# A nanobody against a PemK/MazF toxin, one variant at a time

The surface this nanobody covers is a stretch of helix with neighboring strand and loop, where exposed hydrophobic side chains lie among charged ones. It belongs to a PemK/MazF family toxin of a type II toxin-antitoxin system from Erysipelotrichaceae.

Target: MKVEKGQVVYLKTENKNGKGHIQMGRRPFLVVSNDIGNRFSEFAMVVPLTTKLKKLSQPTHVVIDYNNSMVICEQIFTIRQSDIVKIECKISEFQMKFVDECLKNALGVV

Starting nanobody: QVQLQESGGGLVQAGGSLRLSCAASGNISPIIPMGWYRQAPGKEREFVAAIQNETFTIYADSVKGRFTISRDNAKNTVYLQMNSLKPEDTAVYYCASDSNKYWGQGTQVTVSS

Folding the sequences together gives this model.
């Protein structure tokens, strides 16, 4: 499954008892890697979403119009795209611009 | 449902100023970003500026230092103060909230040399 920047996704989890049952994780993530990488790599970069709207003034936090969720841009993860079990939606280009700014803030780039 | 109405466009000489307004109707949380795009004839719509809350602002490089976006949440209105206008700023300016979901009808800005 190949993702696109700005998609909200859910990742698979496994039961620790080793039964091999693939389950959908409960926390959504936002794809933040660029689409060249998303197309040609087996990996993607994601940040978590939370409905707990705390520390909204922090320059690495931004609310998006998906279930009134806050994006936690300082928590950047690399994942295998094969670990994605659901693509829920794609946030607007407009909201992605604010996410991009929060990512710059998290990484200390200009 | 959200409806956006732009106003304040017009004809202005190069070096002049205009202030655009975008009044929003409906329920817009101040944490949902609003902003401006513009489209010149024969060109793709381009980003100009956006604001989230009253303090988190983003500008296109071409307008930094000349344009200022602001938001009055009590009036549910976003403003674009455009100073030091250039002929290349000539375009239809569109107010947007949550891009690709809510757009205004556009207001023409024409900057004569």
């Amino acid at each position: 499954m190949k993702v696109e920047k700005g998609q909200v996704v859910y990742l698979k989890t496994e039961n620790k008892n080793g039964k091999g049952h693939i389950q959908m994780g409960r926390r959504p993530f936002l794809v933040v890697s660029n689409d060249i990488g998303n197309r040609f790599s087996e990996f993607a970069m994601v940040v978590p979403l939370t409905t707990k709207l705390k520390k909204l003034s922090q320059p690495t936090h931004v609310v998006i119009d998906y279930n009134n969720s806050m994006v936690i841009c300082e928590q950047i993860f690399t994942i295998r795209q094969s670990d994605i079990v659901k693509i829920e939606c794609k946030i607007s280009e407009f909201q992605m611009k604010f996410v991009d700014e929060c990512l710059k803030n998290a990484l200390g780039v200009v | 449902q959200v409806q956006l109405q732009e106003s304040g466009g017009g004809l202005v000489q190069a070096g002049g100023s205009l202030r655009l307004s975008c009044a929003a109707s409906g329920n817009i949380s101040p944490i949902i970003p609003m902003g401006w795009y513009r489209q010149a004839p024969g060109k793709e719509r381009e980003f100009v500026a956006a604001i989230q809350n009253e303090t988190f602002t983003i500008y296109a490089d071409s307008v930094k230092g000349r344009f200022t976006i602001s938001r009055d949440n009590a009036k549910n209105t976003v403003y674009l103060q455009m100073n030091s206008l250039k002929p290349e700023d000539t375009a239809v300016y569109y107010c947007a909230s949550d891009s690709n979901k809510y757009w205004g009808q556009g207001t023409q800005v024409t900057v004569s040399s």

Numbering runs sequentially along each chain and follows no antibody scheme. All structures here are predicted, and each mutation's effect is inferred from the modelled interface, with nothing measured.

At the start, the binder's P33, Y37, F47, A50, Q52, F56 and I58 gather around the target helix that carries F94 and F98. Binder I31 meets target V63, and binder D98 hydrogen-bonds to target S92. Each variant is built on and compared with the baseline, the best design so far, and its mutations are kept only if it ranks better.

## I31L

Does it matter where this CDR1 side chain branches?

Result: The mutation is predicted to be neutral. Leucine rests against target V63 just as isoleucine does, which suggests that either shape suits this hydrophobic contact.

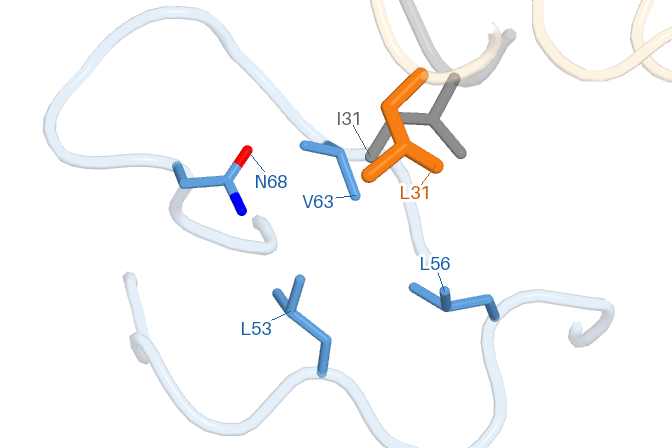
I31L near target L53, L56, V63 and N68, with the old side chain in gray, the new one in orange and target residues in blue. Here and below, any dashes link polar atoms that lie close in one sampled model; the description keeps to bonds found in a majority of the models.

## F56Y

What does a hydroxyl on this CDR2 ring do?

Result: The variant ranks worse. Phenylalanine lies against target F98, E101 and C102, but with tyrosine the binder cannot be placed reliably. The hydroxyl may lack room or a polar partner.

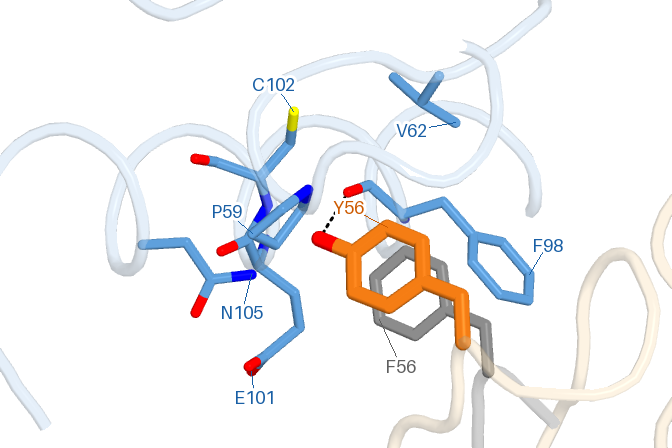
F56Y with target P59, V62, F98, E101, C102 and N105.

## A50G

What happens when CDR2 gives up a methyl group?

Result: The change is computed to be strongly favorable, and A50G enters the baseline. Alanine contacts target F94 and F98, whereas glycine only grazes them. Meanwhile binder Q52 gains a hydrogen bond to the backbone of target H61 and a contact with V62. Losing the methyl plausibly lets the binder settle closer around the two rings.

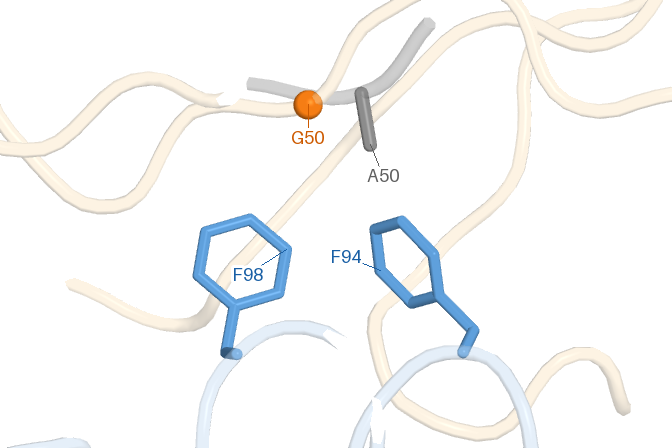
A50G beside target F94 and F98.

## G35N

How does an amide fare in place of this CDR1 glycine?

Result: It is predicted to be highly deleterious. Glycine just brushes target F94, and asparagine leaves the docking uncertain. A polar side chain may be hard to fit so close to that ring.

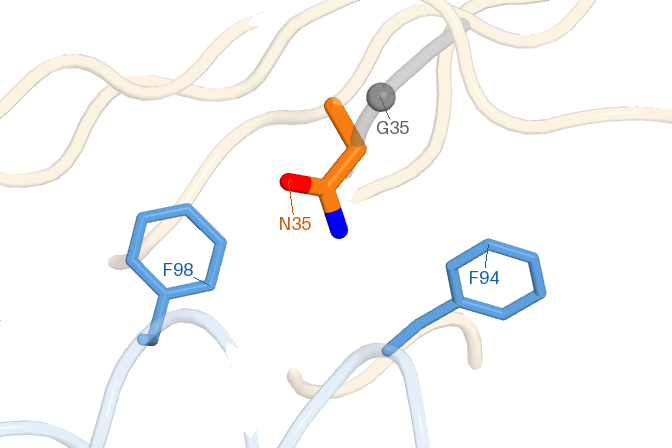
G35N beside target F94 and F98.

## I31V

What about a shorter hydrophobic residue in CDR1?

Result: The ranking is essentially unchanged. In this baseline isoleucine touches target L56; valine reaches both L56 and V63, and binder F56 picks up target V62. The added contacts bring no clear gain.

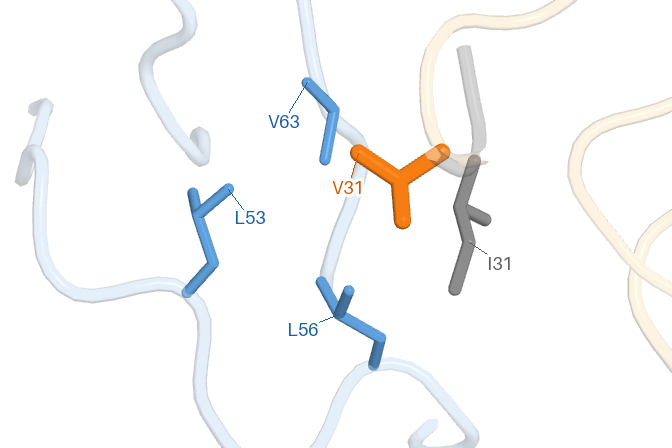
I31V with target L53, L56 and V63.

## G35S

Is serine a match for glycine at this CDR1 site?

Result: Serine is predicted to destabilize the complex greatly. It makes real contact with target F94, which glycine only skims. Even a small side chain may keep the binder from seating properly.

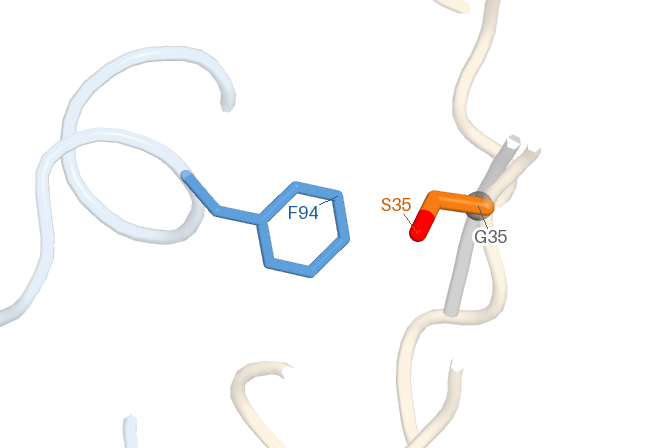
G35S beside target F94.

## G35T

And threonine, with a methyl beside its hydroxyl?

Result: This variant ranks far worse. Threonine also presses on target F94. Binder D98 no longer sits close to the like charge of target D65, but any relief is apparently outweighed by filling the space glycine leaves open.

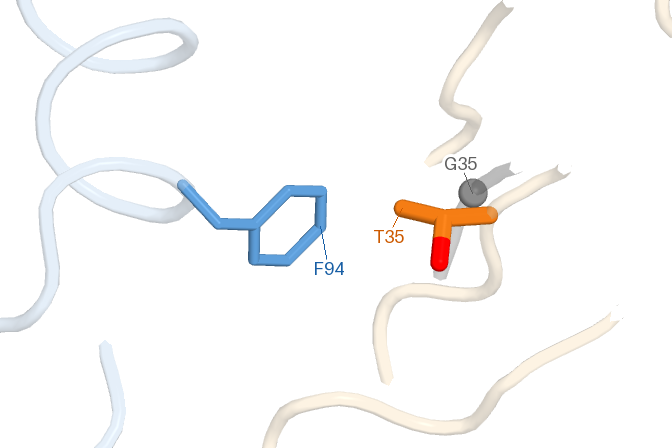
G35T beside target F94.

## G35I

How does a purely hydrophobic side chain do here?

Result: It is computed to be unfavorable. Isoleucine reaches target F94 and F98, and binder S99 gains F94, but binder P33 loses F94 and binder D98 loses target Q95. The added bulk seems to displace existing contacts. Why it costs less than serine is unclear.

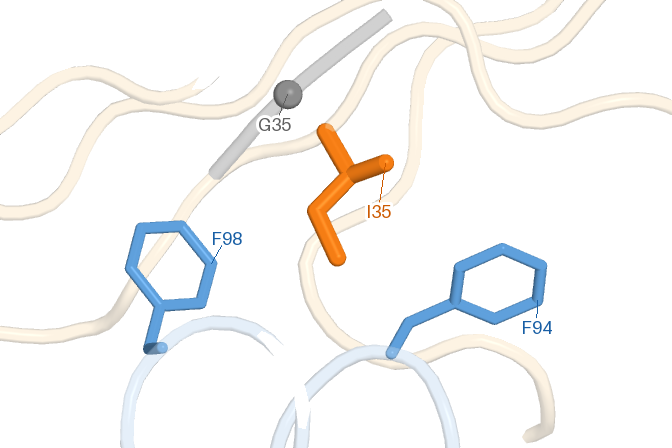
G35I beside target F94 and F98.

## F56Y and S99D

What comes of pairing the CDR2 tyrosine with an aspartate in CDR3?

Result: The pair is predicted to be strongly deleterious. Binder F56 normally contacts target F98, E101 and C102, and binder S99 lies at the fringe of target D65 and S92; the variant has no dependable binding geometry. Aspartate could repel D65, but tyrosine alone unsettled the starting design, so the blame cannot be divided.

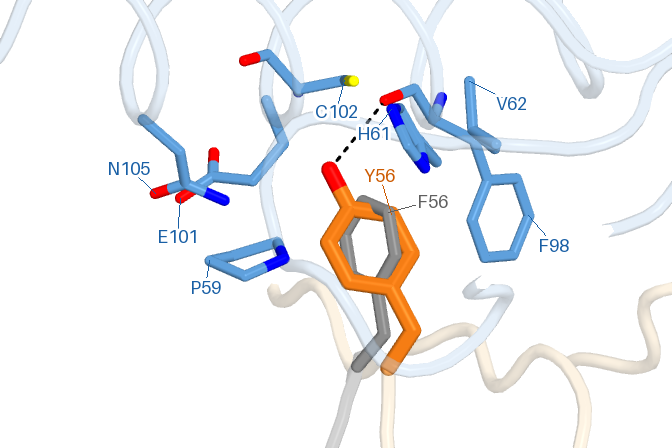
F56Y with target P59, H61, V62, F98, E101, C102 and N105.

## G50K and N53M

How does CDR2 respond to two long side chains?

Result: The variant ranks much worse. Binder G50 only grazes target F94 and F98, and N53 target L56; with both replaced, the model cannot settle on a placement. A bulky, charged lysine against the rings is a plausible cause, though neither mutation is tested alone.

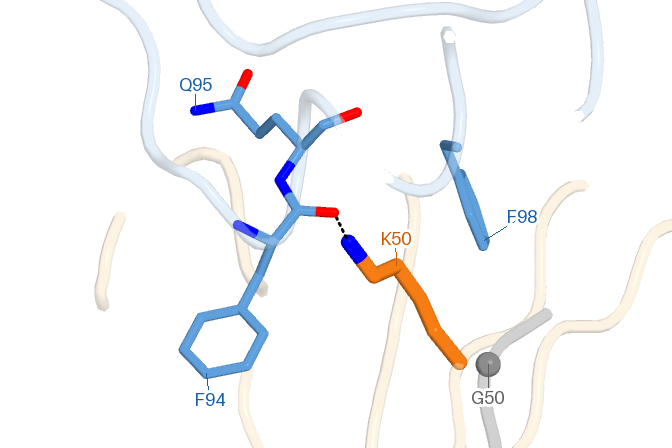
G50K with target F94, Q95 and F98.

## S29K

What does a lysine do at the edge of CDR1?

Result: The prediction is neutral. Lysine lies along target N68, which serine hardly reaches, while binder D98 loses contact with target Q95. This peripheral site probably leaves the charge exposed to solvent.

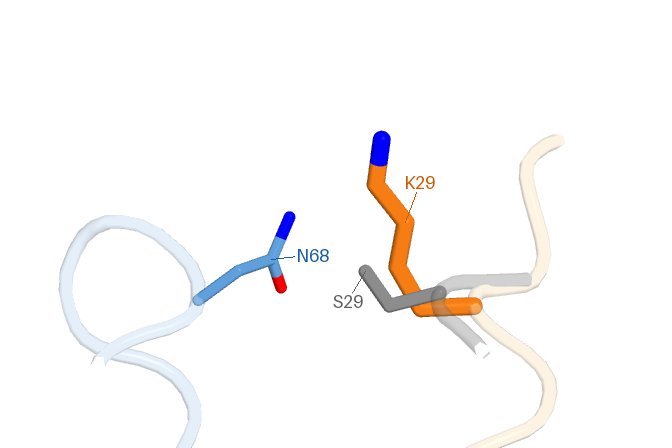
S29K beside target N68.

## F56R

How does arginine compare with the CDR2 phenylalanine?

Result: Arginine is predicted to destabilize the complex. It hydrogen-bonds to the backbone of target Q58 and H61 and touches P59 and F98, but abandons E101 and C102. Binder S99 gains a bond to target S92, while binder Q52 loses its hold on target H61 and V62. Arginine seems to compete with Q52 for the same backbone.

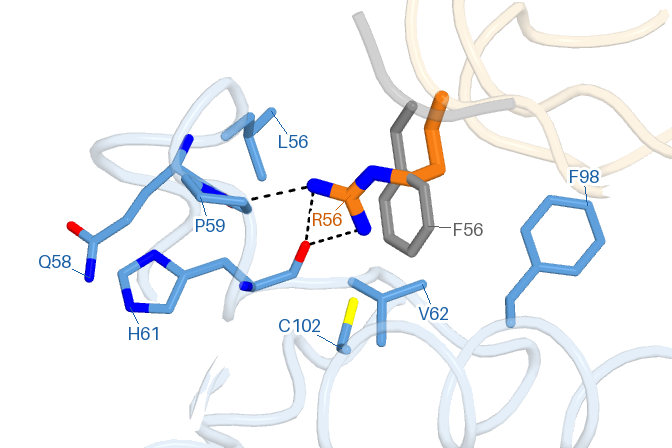
F56R with target L56, Q58, P59, H61, V62, F98 and C102.

## D98S

What follows from removing a negative charge in CDR3?

Result: The mutation is predicted to be beneficial and joins A50G in the baseline. Aspartate contacts target D65 and Q95 and bonds through its backbone to S92; of these, serine keeps only Q95. Binder I31 gains target L53, and binder I58 loses target K97. Relief of repulsion from D65 is the likeliest explanation.

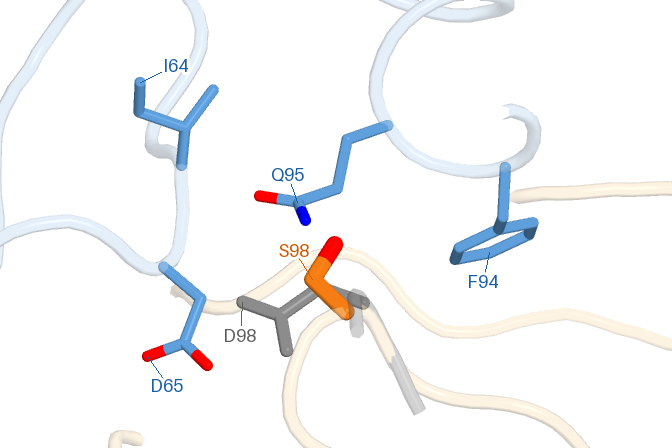
D98S with target I64, D65, F94 and Q95.

## P33R

What if CDR1 offers a positive charge in place of proline?

Result: The variant ranks worse. Proline contacts target F98. Arginine touches F94, Q95 and F98, forms a salt bridge with target D65, and hydrogen-bonds to Q95 and the V63 backbone. Although binder Q52 and I58 also gain contacts, binder I31 loses target L53 and V63, and binder Y37 loses target F94. The new bonds apparently do not repay the disturbed packing.

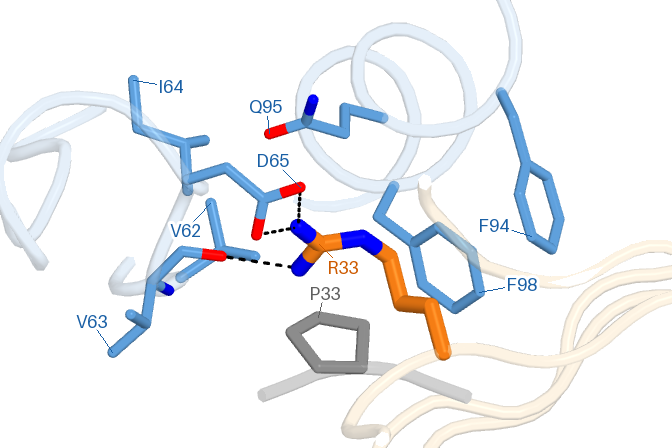
P33R with target V62, V63, I64, D65, F94, Q95 and F98.

## F56M and I58L

How does CDR2 do with two differently shaped hydrophobic residues?

Result: Together they are computed to be favorable, and both are carried forward. Methionine keeps phenylalanine's contacts with target F98, E101 and C102, and trades V62 for P59. Leucine adds target K97 to isoleucine's F98 and E101, and binder Q52 gains target F98. The pair may fit the helix more closely, but neither can be credited alone.

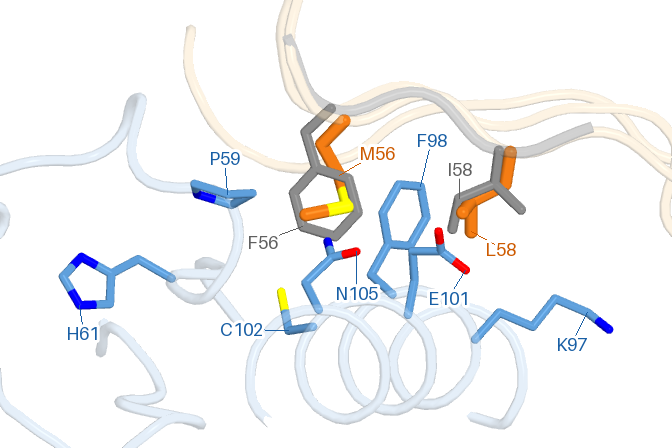
F56M and I58L with target P59, H61, K97, F98, E101, C102 and N105.

## P33F

What does an aromatic ring do in place of the CDR1 proline?

Result: It is predicted to destabilize the complex severely. Phenylalanine keeps proline's contacts with target F94 and F98 but drops V63. Binder I32 gains target V63 and binder S99 bonds to target Q95, yet binder I31 loses target L56 and V63, and binder Q52 its bond to target H61. As with arginine, a large residue seems to push I31 out of place.

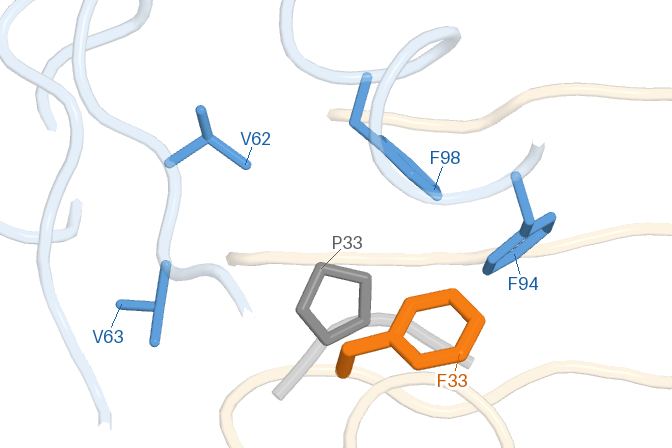
P33F with target V62, V63, F94 and F98.

## M34F and M56K

What about a ring in CDR1 together with a lysine in CDR2?

Result: This combination ranks far worse. Binder residue 34 has little target contact in either form. Lysine exchanges methionine's packing against target P59, F98, E101 and C102 for backbone hydrogen bonds to target L56, Q58 and H61. Binder Q52 loses target H61 and V62, and binder I31 loses target L56. The pattern recalls F56R, though M34F may also contribute.

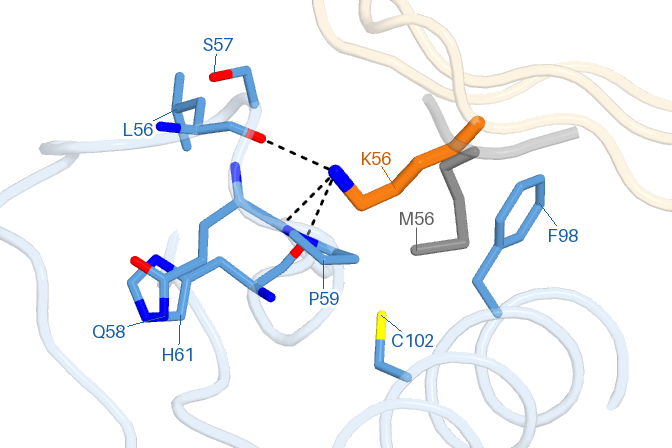
M56K with target L56, S57, Q58, P59, H61, F98 and C102.

## G35L

How does leucine fare at the CDR1 glycine on this baseline?

Result: It is computed to be very unfavorable. Leucine meets target F94 and F98, where glycine only skims F94. Binder S99 gains target D65, and binder Q52 loses target F98. Every replacement tried here ranks below glycine, suggesting that the site needs to stay open.

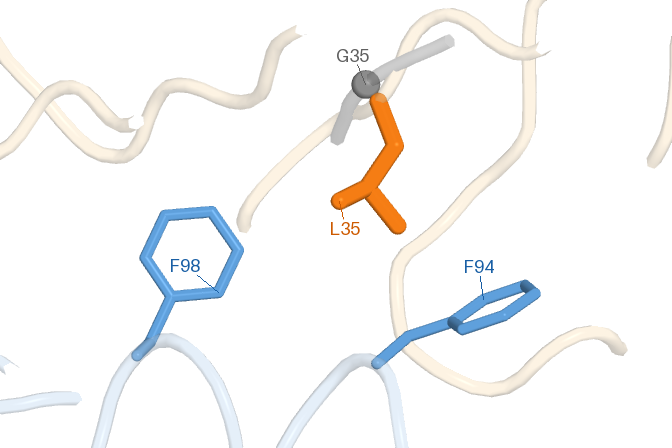
G35L beside target F94 and F98.

## Q52T

What changes with a shorter polar residue in CDR2?

Result: Threonine is predicted to be deleterious. Glutamine hydrogen-bonds to the backbone of target H61 and V63 and contacts V62 and F98; threonine keeps only F98. Binder T55 also loses its bond to the backbone of target S57, and binder M56 loses target F98. Threonine is probably too short to reach the strand.

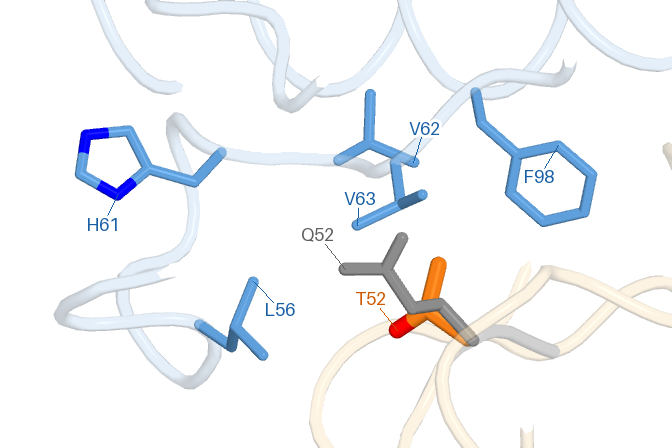
Q52T with target L56, H61, V62, V63 and F98.

## What this target wants

The best design carries A50G, F56M, I58L and D98S. It ranks far better than the start, and its interface is predicted with confidence.

Final nanobody: QVQLQESGGGLVQAGGSLRLSCAASGNISPIIPMGWYRQAPGKEREFVAGIQNETMTLYADSVKGRFTISRDNAKNTVYLQMNSLKPEDTAVYYCASSSNKYWGQGTQVTVSS

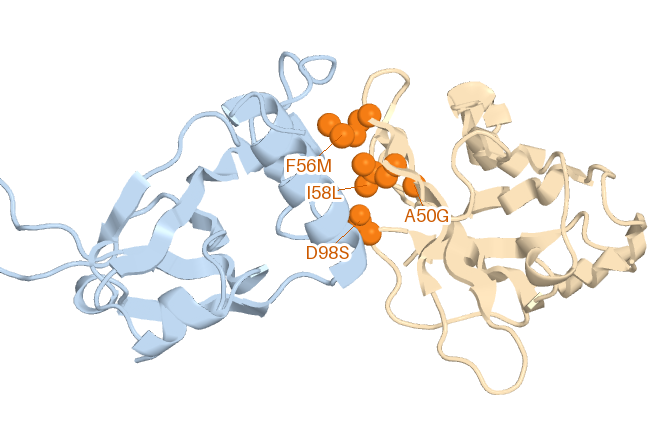
The final complex, with the target in pale blue, the binder in pale orange and side chains that differ from the start as orange spheres.

The predictions favor a close, largely hydrophobic fit around target F94 and F98. Binder P33, Y37, F47 and A96 surround F94, while M56 and L58, favored as a pair, cover F98 and neighboring helix residues. Glycine is preferred at binder positions 35 and 50, apparently to leave the rings room, and compact proline at 33.

Beside this core, the predictions favor a long amide at binder position 52 to bond with the backbone of target H61 and V63, while binder N53 and T55 bond to the backbone of target L56 and S57. Binder position 31 accepts isoleucine, leucine or valine, and position 98 does better with serine than with an acid near target D65.

On the binder, the changes to avoid are any side chain at 35, bulk at 33, tyrosine or a positive charge at 56, and a shorter residue at 52. New hydrogen bonds or a salt bridge bring no predicted gain in the variants where they displace the existing packing.